Researcher: The target is the Rieske iron-sulfur subunit of the cytochrome bc1 complex from Actinomycetota.

Target sequence: MGMSALANFWPKLRGGFGADVDAGAVTDLQAQTVSADGSVTPVFVPEARAYVVPAPAQLSDQFEGMPVAAGGLMALFQRCVHLGCRVPWCATSVGFECPCHGSKYNSIGEYFGGPAPRNLDRFAVEVVGDRFIIKTGTILETPRAQQMSVNYPQGPSCIGAVEAH

Starting nanobody, numbered sequentially: QVQLQESGGGLVQAGGSLRLTCALSERIFSLSGMGWFRQPPGKEREFVASLGQYFGRTHYTDSVKGRFTISRDNAENTLYLQMNSLKTEDTAVYYCAAALRKLGTKEEDYDYWGQGTQVTVSS

Modelled complex:
């Protein structure tokens, strides 16, 4: 029984998109987001409109004091901050590439190209017991990173190779 | 461009310990992780240990399990290999390596390599 079922029968909370979402066990999400060979694959949680992604152990100072990671995981809002398109994952560039106007974000949603004015928005998260909780009522906006937490050579773009609509 | 430099090698008696250090030229996170390889005299380079980018995952070749520990200091931008209970069979040139996309046990899985440091274990 998820929080989504309760939301259908109760008024929506003020200050955000929705209620808290139980996205699953932390250890299951860790195994799903990073395979044995180290490959990164986001887990999409439709109830939260969020990608669950693995976070590196050290984050840039822009996140200091913010509840952006728990259990080594983050929750990114799927919506491109340029004009609101849904932003798909690109496995070959190991990032998110918006098909609408070419905004590009790394594996934890830090901006690195195109017209988006800031990083992907993300949700506050916490671990309660063994569960990863996405607090969809608390959307955290961060400016374009001056120093990114994840920095790697960009692989081939998915635009034109992946159906994004 | 990422450059890797190993240090901490030397001569040690069997049963002793050494700590190898791999300095990265810049603060860059590998997408998949980092590892250590070694090349014994007259043999092909072989996998020793790896440390994944996420969740603290490690993997060791069987011959070093329980004796070697791989670790990383993100603040110092440094990878370590703590080698305890050394054996003459551990004599080799040790290399650190970084993998951008795929972390594994094969040389082709790694994109950046150091120049090596000699470890000699005498009986």
């Amino acid at each position: 029984m998820g929080m989504s079922a309760l939301a259908n029968f109760w008024p929506k909370l003020r200050g955000g998109f929705g209620a808290d979402v139980d996205a699953g066990a932390v250890t299951d999400l860790q195994a799903q987001t990073v395979s044995a060979d180290g490959s990164v694959t986001p887990v999409f949680v439709p109830e939260a409109r969020a990608y669950v992604v693995p976070a590196p152990a050290q984050l840039s100072d822009q996140f200091e004091g913010m509840p952006v990671a728990a259990g080594g995981l983050m929750a990114l809002f799927q919506r491109c901050v340029h004009l609101g398109c849904r932003v798909p994952w690109c496995a070959t560039s190991v990032g998110f590439e918006c098909p609408c106007h070419g905004s590009k974000y790394n594996s934890i949603g830090e901006y690195f190209g195109g017209p988006a004015p800031r990083n992907l928005d993300r949700f506050a998260v916490e671990v309660v017991g063994d569960r990863f909780i996405i607090k969809t009522g608390t959307i955290l906006e961060t400016p374009r990173a001056q120093q990114m937490s994840v920095n790697y050579p960009q692989g081939p773009s998915c635009i034109g190779a992946v159906e994004a609509h | 461009q990422v450059q890797l430099q190993e240090s901490g090698g030397g001569l040690v008696q069997a049963g002793g310990s050494l700590r190898l250090t791999c300095a990265l030229s810049e603060r860059i996170f590998s997408l998949s992780g980092m590892g250590w390889f070694r090349q014994p005299p007259g043999k092909e380079r072989e996998f020793v240990a790896s440390l994944g980018q996420y969740f603290g995952r490690t993997h060791y070749t069987d011959s070093v399990k329980g004796r070697f520990t791989i670790s990383r200091d993100n603040a110092e931008n440094t990878l370590y290999l703590q080698m305890n209970s050394l054996k003459t069979e551990d004599t080799a040139v040790y290399y650190c390596a970084a993998a951008l996309r795929k972390l594994g046990t094969k040389e082709e899985d790694y994109d950046y390599w150091g120049q090596g440091t000699q470890v000699t274990v005498s009986s």

Modeller: The structures and binding effects all come from computation, not measurement.

Researcher: Would S32->K, F55->S and R101->K in the binder change how it binds?

Modeller: Yes, it is predicted to bind far more weakly, so the starting design remains the parent sequence. Binder F55 in CDR2 rests against target Q30, V34, P54, G72 and L73, a largely nonpolar patch that serine is probably too small and polar to cover. Binder R101 hydrogen-bonds to the target's T92 backbone, and S32 grazes target D37 and G38. The mutant has no reliable pose, and the three effects cannot be separated.

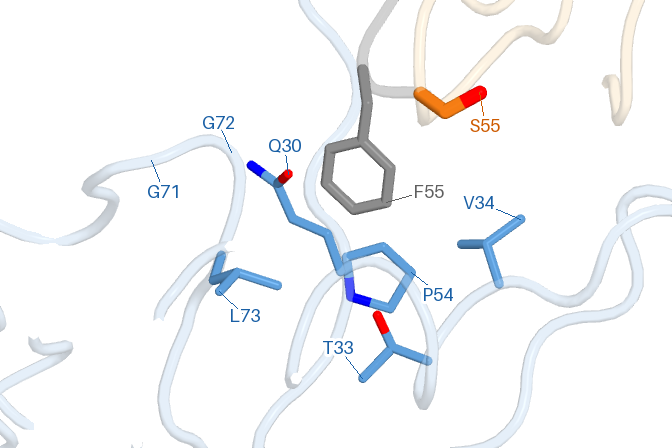
F55->S is overlaid on the parent pose near target V34, P54 and L73, with the old side chain gray, the new one orange and target residues blue. In every panel, a dashed line is a polar contact in that particular model; the discussion ignores those that don't recur across predictions.

Researcher: Are Y54->R and L103->W together beneficial, detrimental or neutral?

Modeller: Strongly detrimental in the prediction, with no dependable placement. Binder Y54 lies against target V34, V40, P54, A55 and P56, a hydrophobic surface likely to suit a ring better than a charge. Binder L103 shares a backbone hydrogen bond with target D37, which tryptophan could in principle keep if its bulk fits.

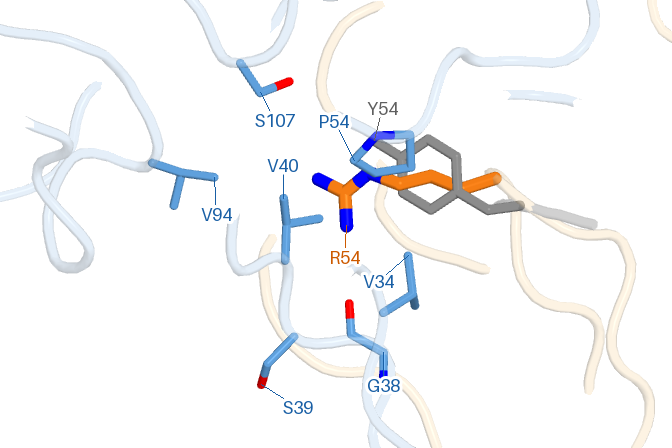
Y54->R is overlaid on the parent pose near target V34, V40 and P54.

Researcher: Do F29->Y and Y112->I improve, impair or maintain binding?

Modeller: They likely improve it, and this mutant becomes the parent sequence. In CDR1, F29 only brushes target N151, whereas tyrosine settles against target S60, Q147 and S149, polar neighbors that may suit its hydroxyl. Binder position 112 loses a faint contact with target P153. The pose also shifts: binder R27 meets target Q58, while binder K102 and L103 lose their packing and hydrogen bond, respectively, with target D37. Neither substitution can take sole credit.

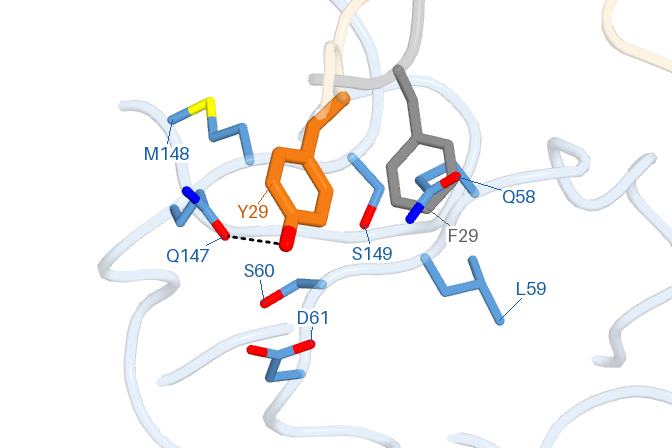
F29->Y is shown near target S60, Q147 and S149, with the old binder overlaid on the new pose.

Researcher: Would Y29->S with Y54->L bind any differently from this parent sequence?

Modeller: Yes, far more weakly by prediction, and without a trustworthy pose. The binder gives up one ring against target S60, Q147 and S149 and another against the patch around target V40. Leucine stays hydrophobic, but both smaller side chains may leave surface uncovered.

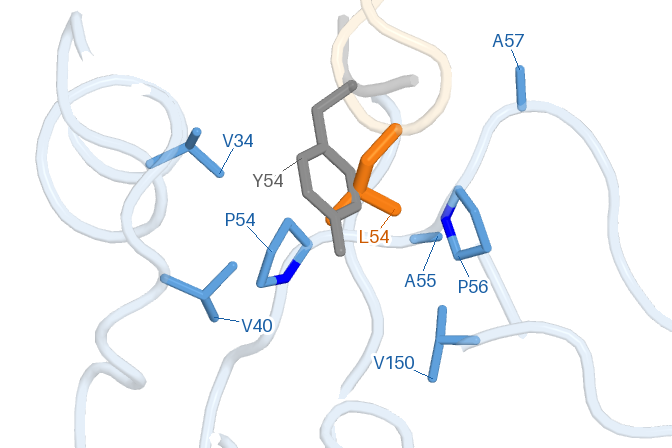
Y54->L is superimposed on the parent pose beside target V40, P54 and P56.

Researcher: Which label fits S30->A, Y54->Q and F55->T?

Modeller: Detrimental, by a large predicted margin. Binder S30 normally touches target V150 and N151, while Y54 and F55 share the surface around target V34 and P54. The mutant cannot be placed reliably, plausibly because polar side chains replace both neighboring rings.

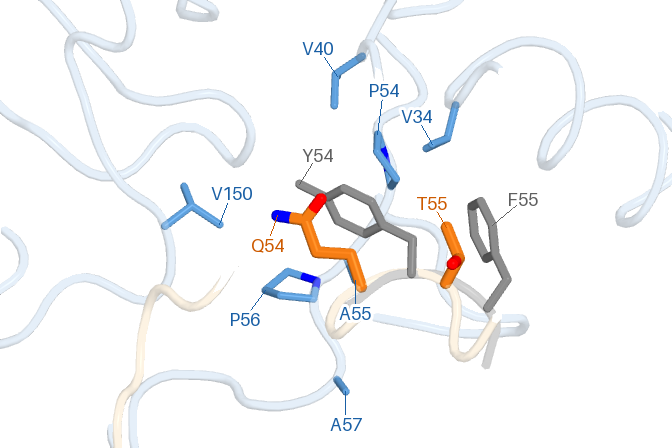
Y54->Q and F55->T are overlaid on the parent pose near target V34, V40 and P54.

Researcher: What is your estimate for S30->M with K102->G?

Modeller: It likely impairs binding, so the parent sequence stays. Methionine contacts target N151 and Y152, where serine meets V150 and N151. Binder K102 has no stable partner, glycine there grazes target D37, and binder L103 regains its backbone bond to D37. These contacts do not explain the decline.

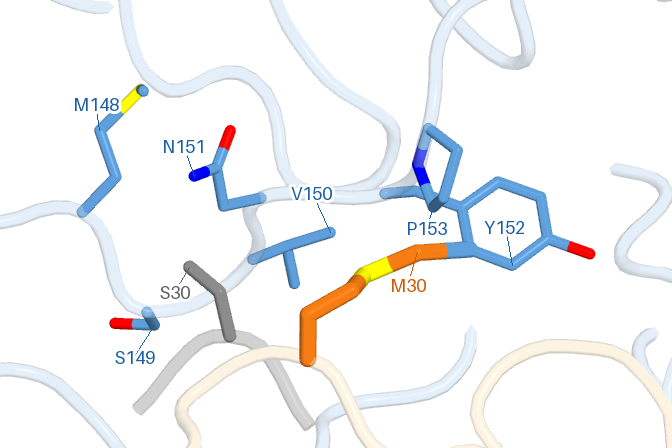
S30->M is shown beside target V150, N151 and Y152.

Researcher: Would R57->K and L100->T alter binding?

Modeller: Yes, it is expected to weaken. Binder R57 lies against target V34 and hydrogen-bonds to the backbone of target Q30, V34 and S35. Lysine merely skims V34, suggesting that positive charge cannot replace arginine's broad array of hydrogen-bond donors. Binder position 100 also loses a backbone hydrogen bond to target N151, although binder S30 gains a bond to that residue's backbone.

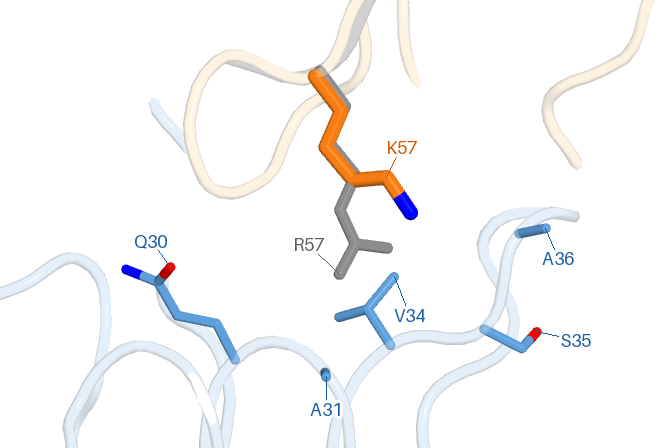
R57->K is shown with target Q30, V34 and S35.

Researcher: How would you classify S30->N with R57->H?

Modeller: As highly detrimental to predicted binding. The pose shifts, and binder position 30 trades target V150 and N151 for a glancing contact with V94. Histidine finds no lasting partner, perhaps being too short to reach the target backbone as arginine does.

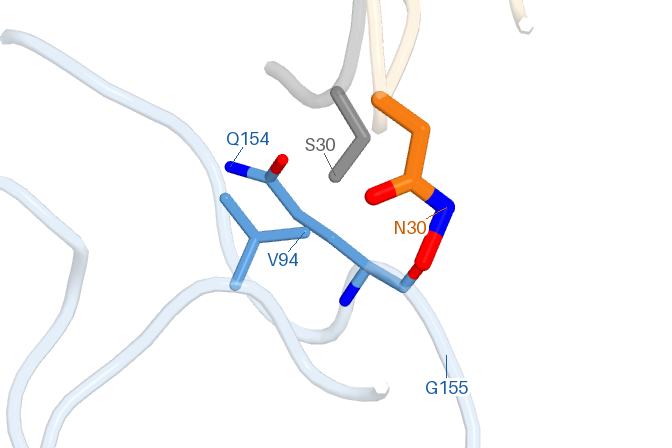
S30->N is shown near target V94, Q154 and G155, with the old binder overlaid on the new pose.

Researcher: Do F55->R and L103->A improve, impair or maintain binding?

Modeller: They likely impair it severely, leaving no credible pose. Binder L103 only brushes target D37 in the parent sequence, so I suspect the charge replacing F55 beside target V34 and L73, though this pair does not isolate it.

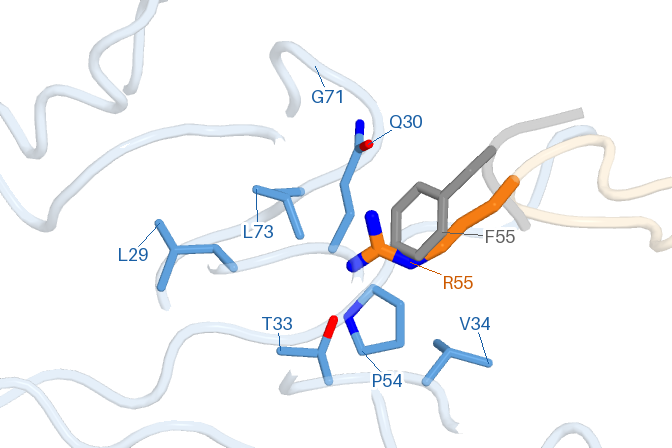
F55->R is superimposed on the parent pose near target V34, P54 and L73.

Researcher: Would I28->L with R57->M bind any differently?

Modeller: Yes, more weakly in the prediction. Methionine keeps the contact with target V34, but its side chain cannot donate arginine's hydrogen bonds, which probably matters. Binder position 28 also loses a marginal contact with target Q58, while binder K102 comes to rest against target D37.

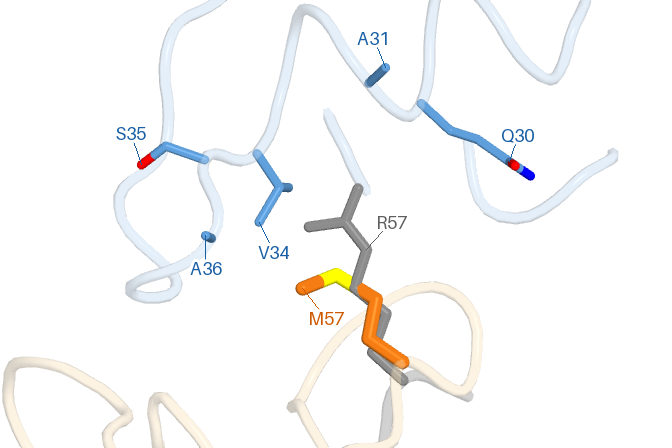
R57->M is shown beside target Q30, V34 and S35.

Researcher: Which label would you give R27->L with Y54->M?

Modeller: Strongly detrimental, as modelled, with the pose unresolved. Binder R27 lies against target Q58 and forms a salt bridge with target D61, which leucine cannot do. Methionine is nonpolar but lacks the flat face that binder Y54 presents to target V40 and its neighbors. Either loss could contribute.

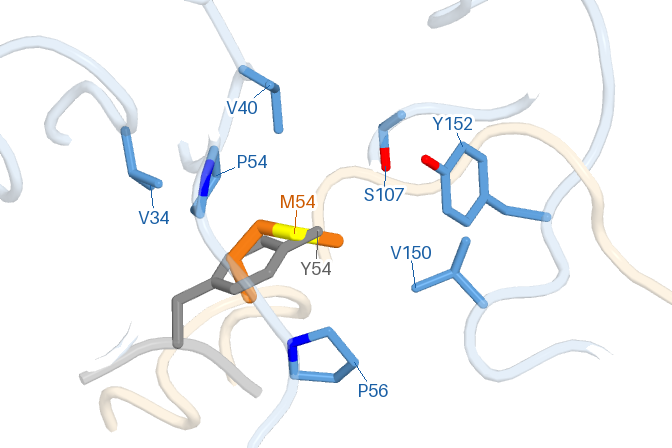
Y54->M is shown among target V34, V40, P54 and P56.

Researcher: What do you expect from R27->Q, Y29->H and F55->V?

Modeller: They likely impair binding greatly, and no convincing pose emerges. Glutamine removes the charge facing target D61, histidine offers a smaller ring to target S60 and Q147, and valine has less reach toward target L73. Several contact regions may suffer at once.

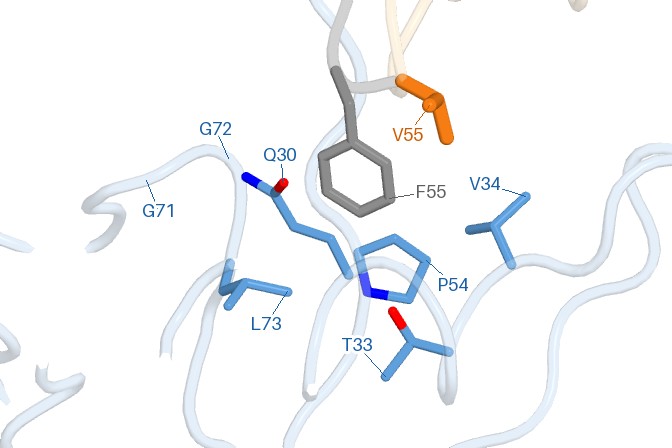
F55->V is overlaid on the parent pose near target Q30, V34 and L73.

Researcher: Would S30->D and R57->F make a difference?

Modeller: Yes, computed binding is far weaker, and the placement is uncertain. Phenylalanine cannot reproduce arginine's hydrogen bonds to the backbone of target Q30, V34 and S35. Aspartate may add a cost by bringing a charge against target V150 and N151.

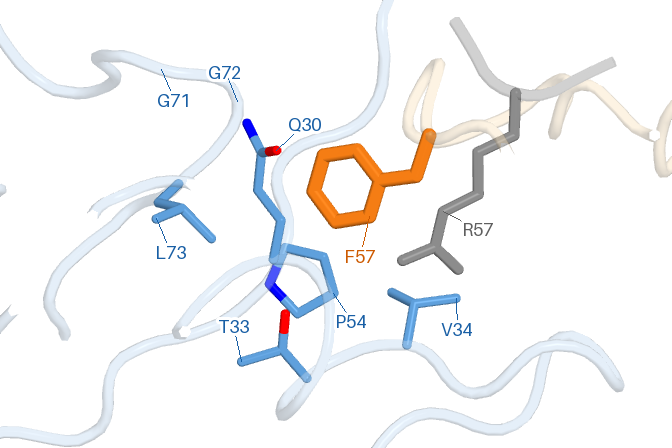
R57->F is shown near target Q30, T33 and V34.

Researcher: Are S30->D, Y54->R and F55->N beneficial, detrimental or neutral?

Modeller: Heavily detrimental, according to the prediction. Both CDR2 rings that cover target V34 and P54 become charged or polar groups, which are probably costly to bury there. Without a reliable pose, I cannot separate that from the aspartate's effect.

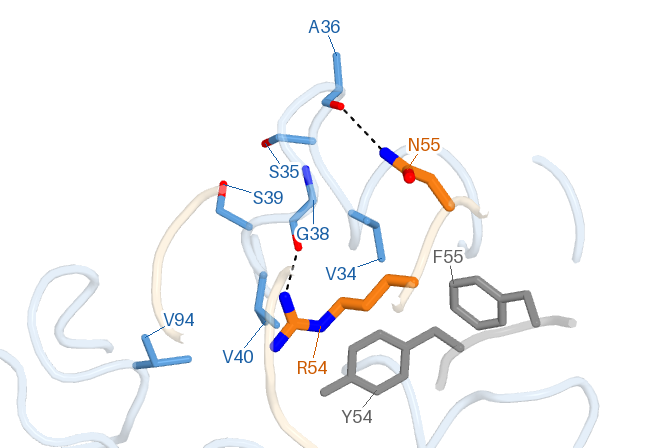
Y54->R and F55->N are shown with target V34, S35 and V40.

Researcher: What is your estimate for I28->V, S30->M and G33->A?

Modeller: They likely improve binding, and all three enter the parent sequence. Where serine touches target V150 and N151, methionine stretches along M148 through N151, and its backbone hydrogen-bonds to that of target S149. Binder Y29 gains a hydrogen bond to target D61. Binder position 28 still grazes target Q58, and position 33 still has no stable contact. The broader packing may help, but S30->M sits differently and fares worse alongside K102->G, so its value seems to depend on context.

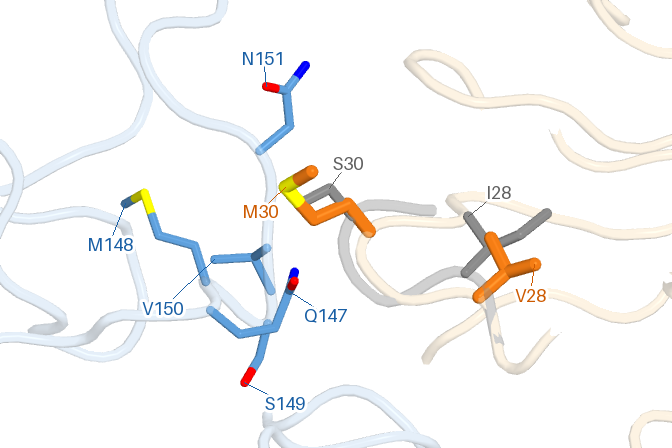
S30->M and I28->V are shown with target Q147 through N151.

Researcher: Would Y29->H with F55->P bind differently from the updated parent sequence?

Modeller: Yes, much more weakly by prediction, with no settled pose. Binder Y29 now lies against target Q58, L59, S60 and Q147, and histidine may neither fill that space nor reach target D61. Proline removes the ring beside target L73 and could also distort CDR2.

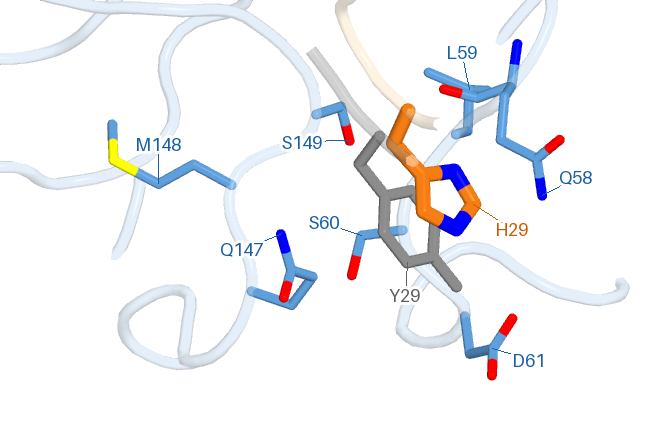
Y29->H is overlaid on the parent pose near target Q58, S60, D61 and Q147.

Researcher: How would you label Y29->S with R57->E?

Modeller: Severely detrimental to modelled binding, with no dependable pose. Serine removes the ring beside target Q58 through S60. Glutamate puts a negative charge where arginine bonds to the backbone of target Q30, V34 and S35, whose carbonyl oxygens likely disfavor it.

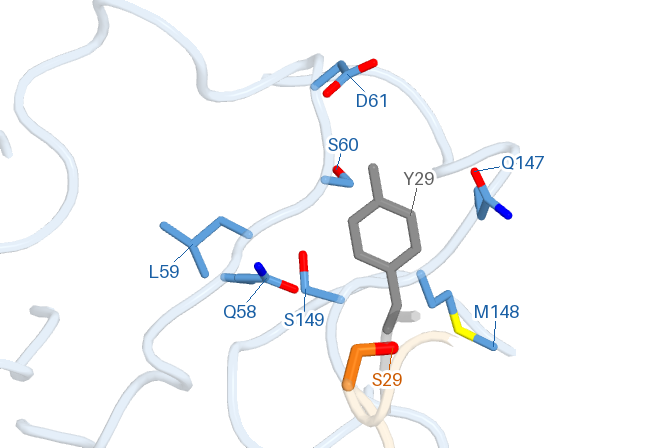
Y29->S is shown beside target Q58, L59, S60 and Q147.

Researcher: Do L100->N and K102->G improve, impair or maintain binding?

Modeller: They likely improve it, and both are kept. Binder L100 only skims target N151, K102 has no regular partner, and neither replacement makes a lasting contact. Binder L103 now rests against target D37, while binder Y29 loses its hydrogen bond to target D61. The contacts do not clearly explain the gain, though a change in CDR3 shape or flexibility is possible.

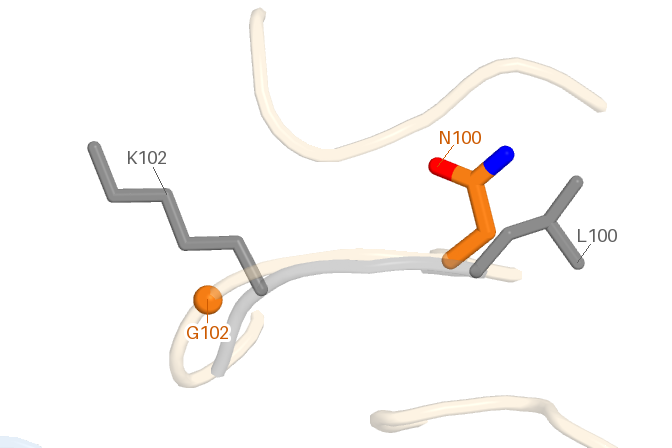
L100->N and K102->G are shown with no target residue near enough to draw.

Researcher: Which design is best overall?

Modeller: That mutant, which is predicted to bind far better than the starting design and has a confidently modelled interface. It carries I28->V, F29->Y, S30->M, G33->A, L100->N, K102->G and Y112->I.

Final sequence: QVQLQESGGGLVQAGGSLRLTCALSERVYMLSAMGWFRQPPGKEREFVASLGQYFGRTHYTDSVKGRFTISRDNAENTLYLQMNSLKTEDTAVYYCAAANRGLGTKEEDYDIWGQGTQVTVSS

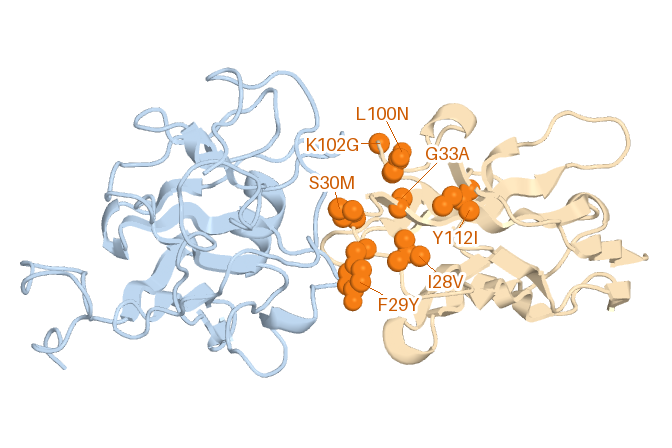
The final complex is shown with the target pale blue, the binder pale orange and side chains that differ from the start as orange spheres.

Researcher: What does this target want from a binder?

Modeller: In CDR2, the predictions favor aromatic Y54 and F55 over the nonpolar surface around target V34 and P54, with R57 donating hydrogen bonds to the backbone of target Q30, V34 and S35. Binder Q53 adds a backbone bond to target A57.

In CDR1, they favor a positive R27 opposite target D61, tyrosine at 29 against target Q58 through S60 and Q147, and methionine at 30 along target M148 through N151, at least when accompanied by binder V28 and A33. CDR3 contributes little direct contact beyond L103 against target D37, and accommodates asparagine at 100 together with glycine at 102.

The predictions argue against smaller, polar, charged or other nonaromatic replacements at binder positions 54 and 55, serine or histidine at 29, losing the charge at 27, and replacing R57, even with lysine. Every mutant combines substitutions, so these preferences for individual positions remain inferences.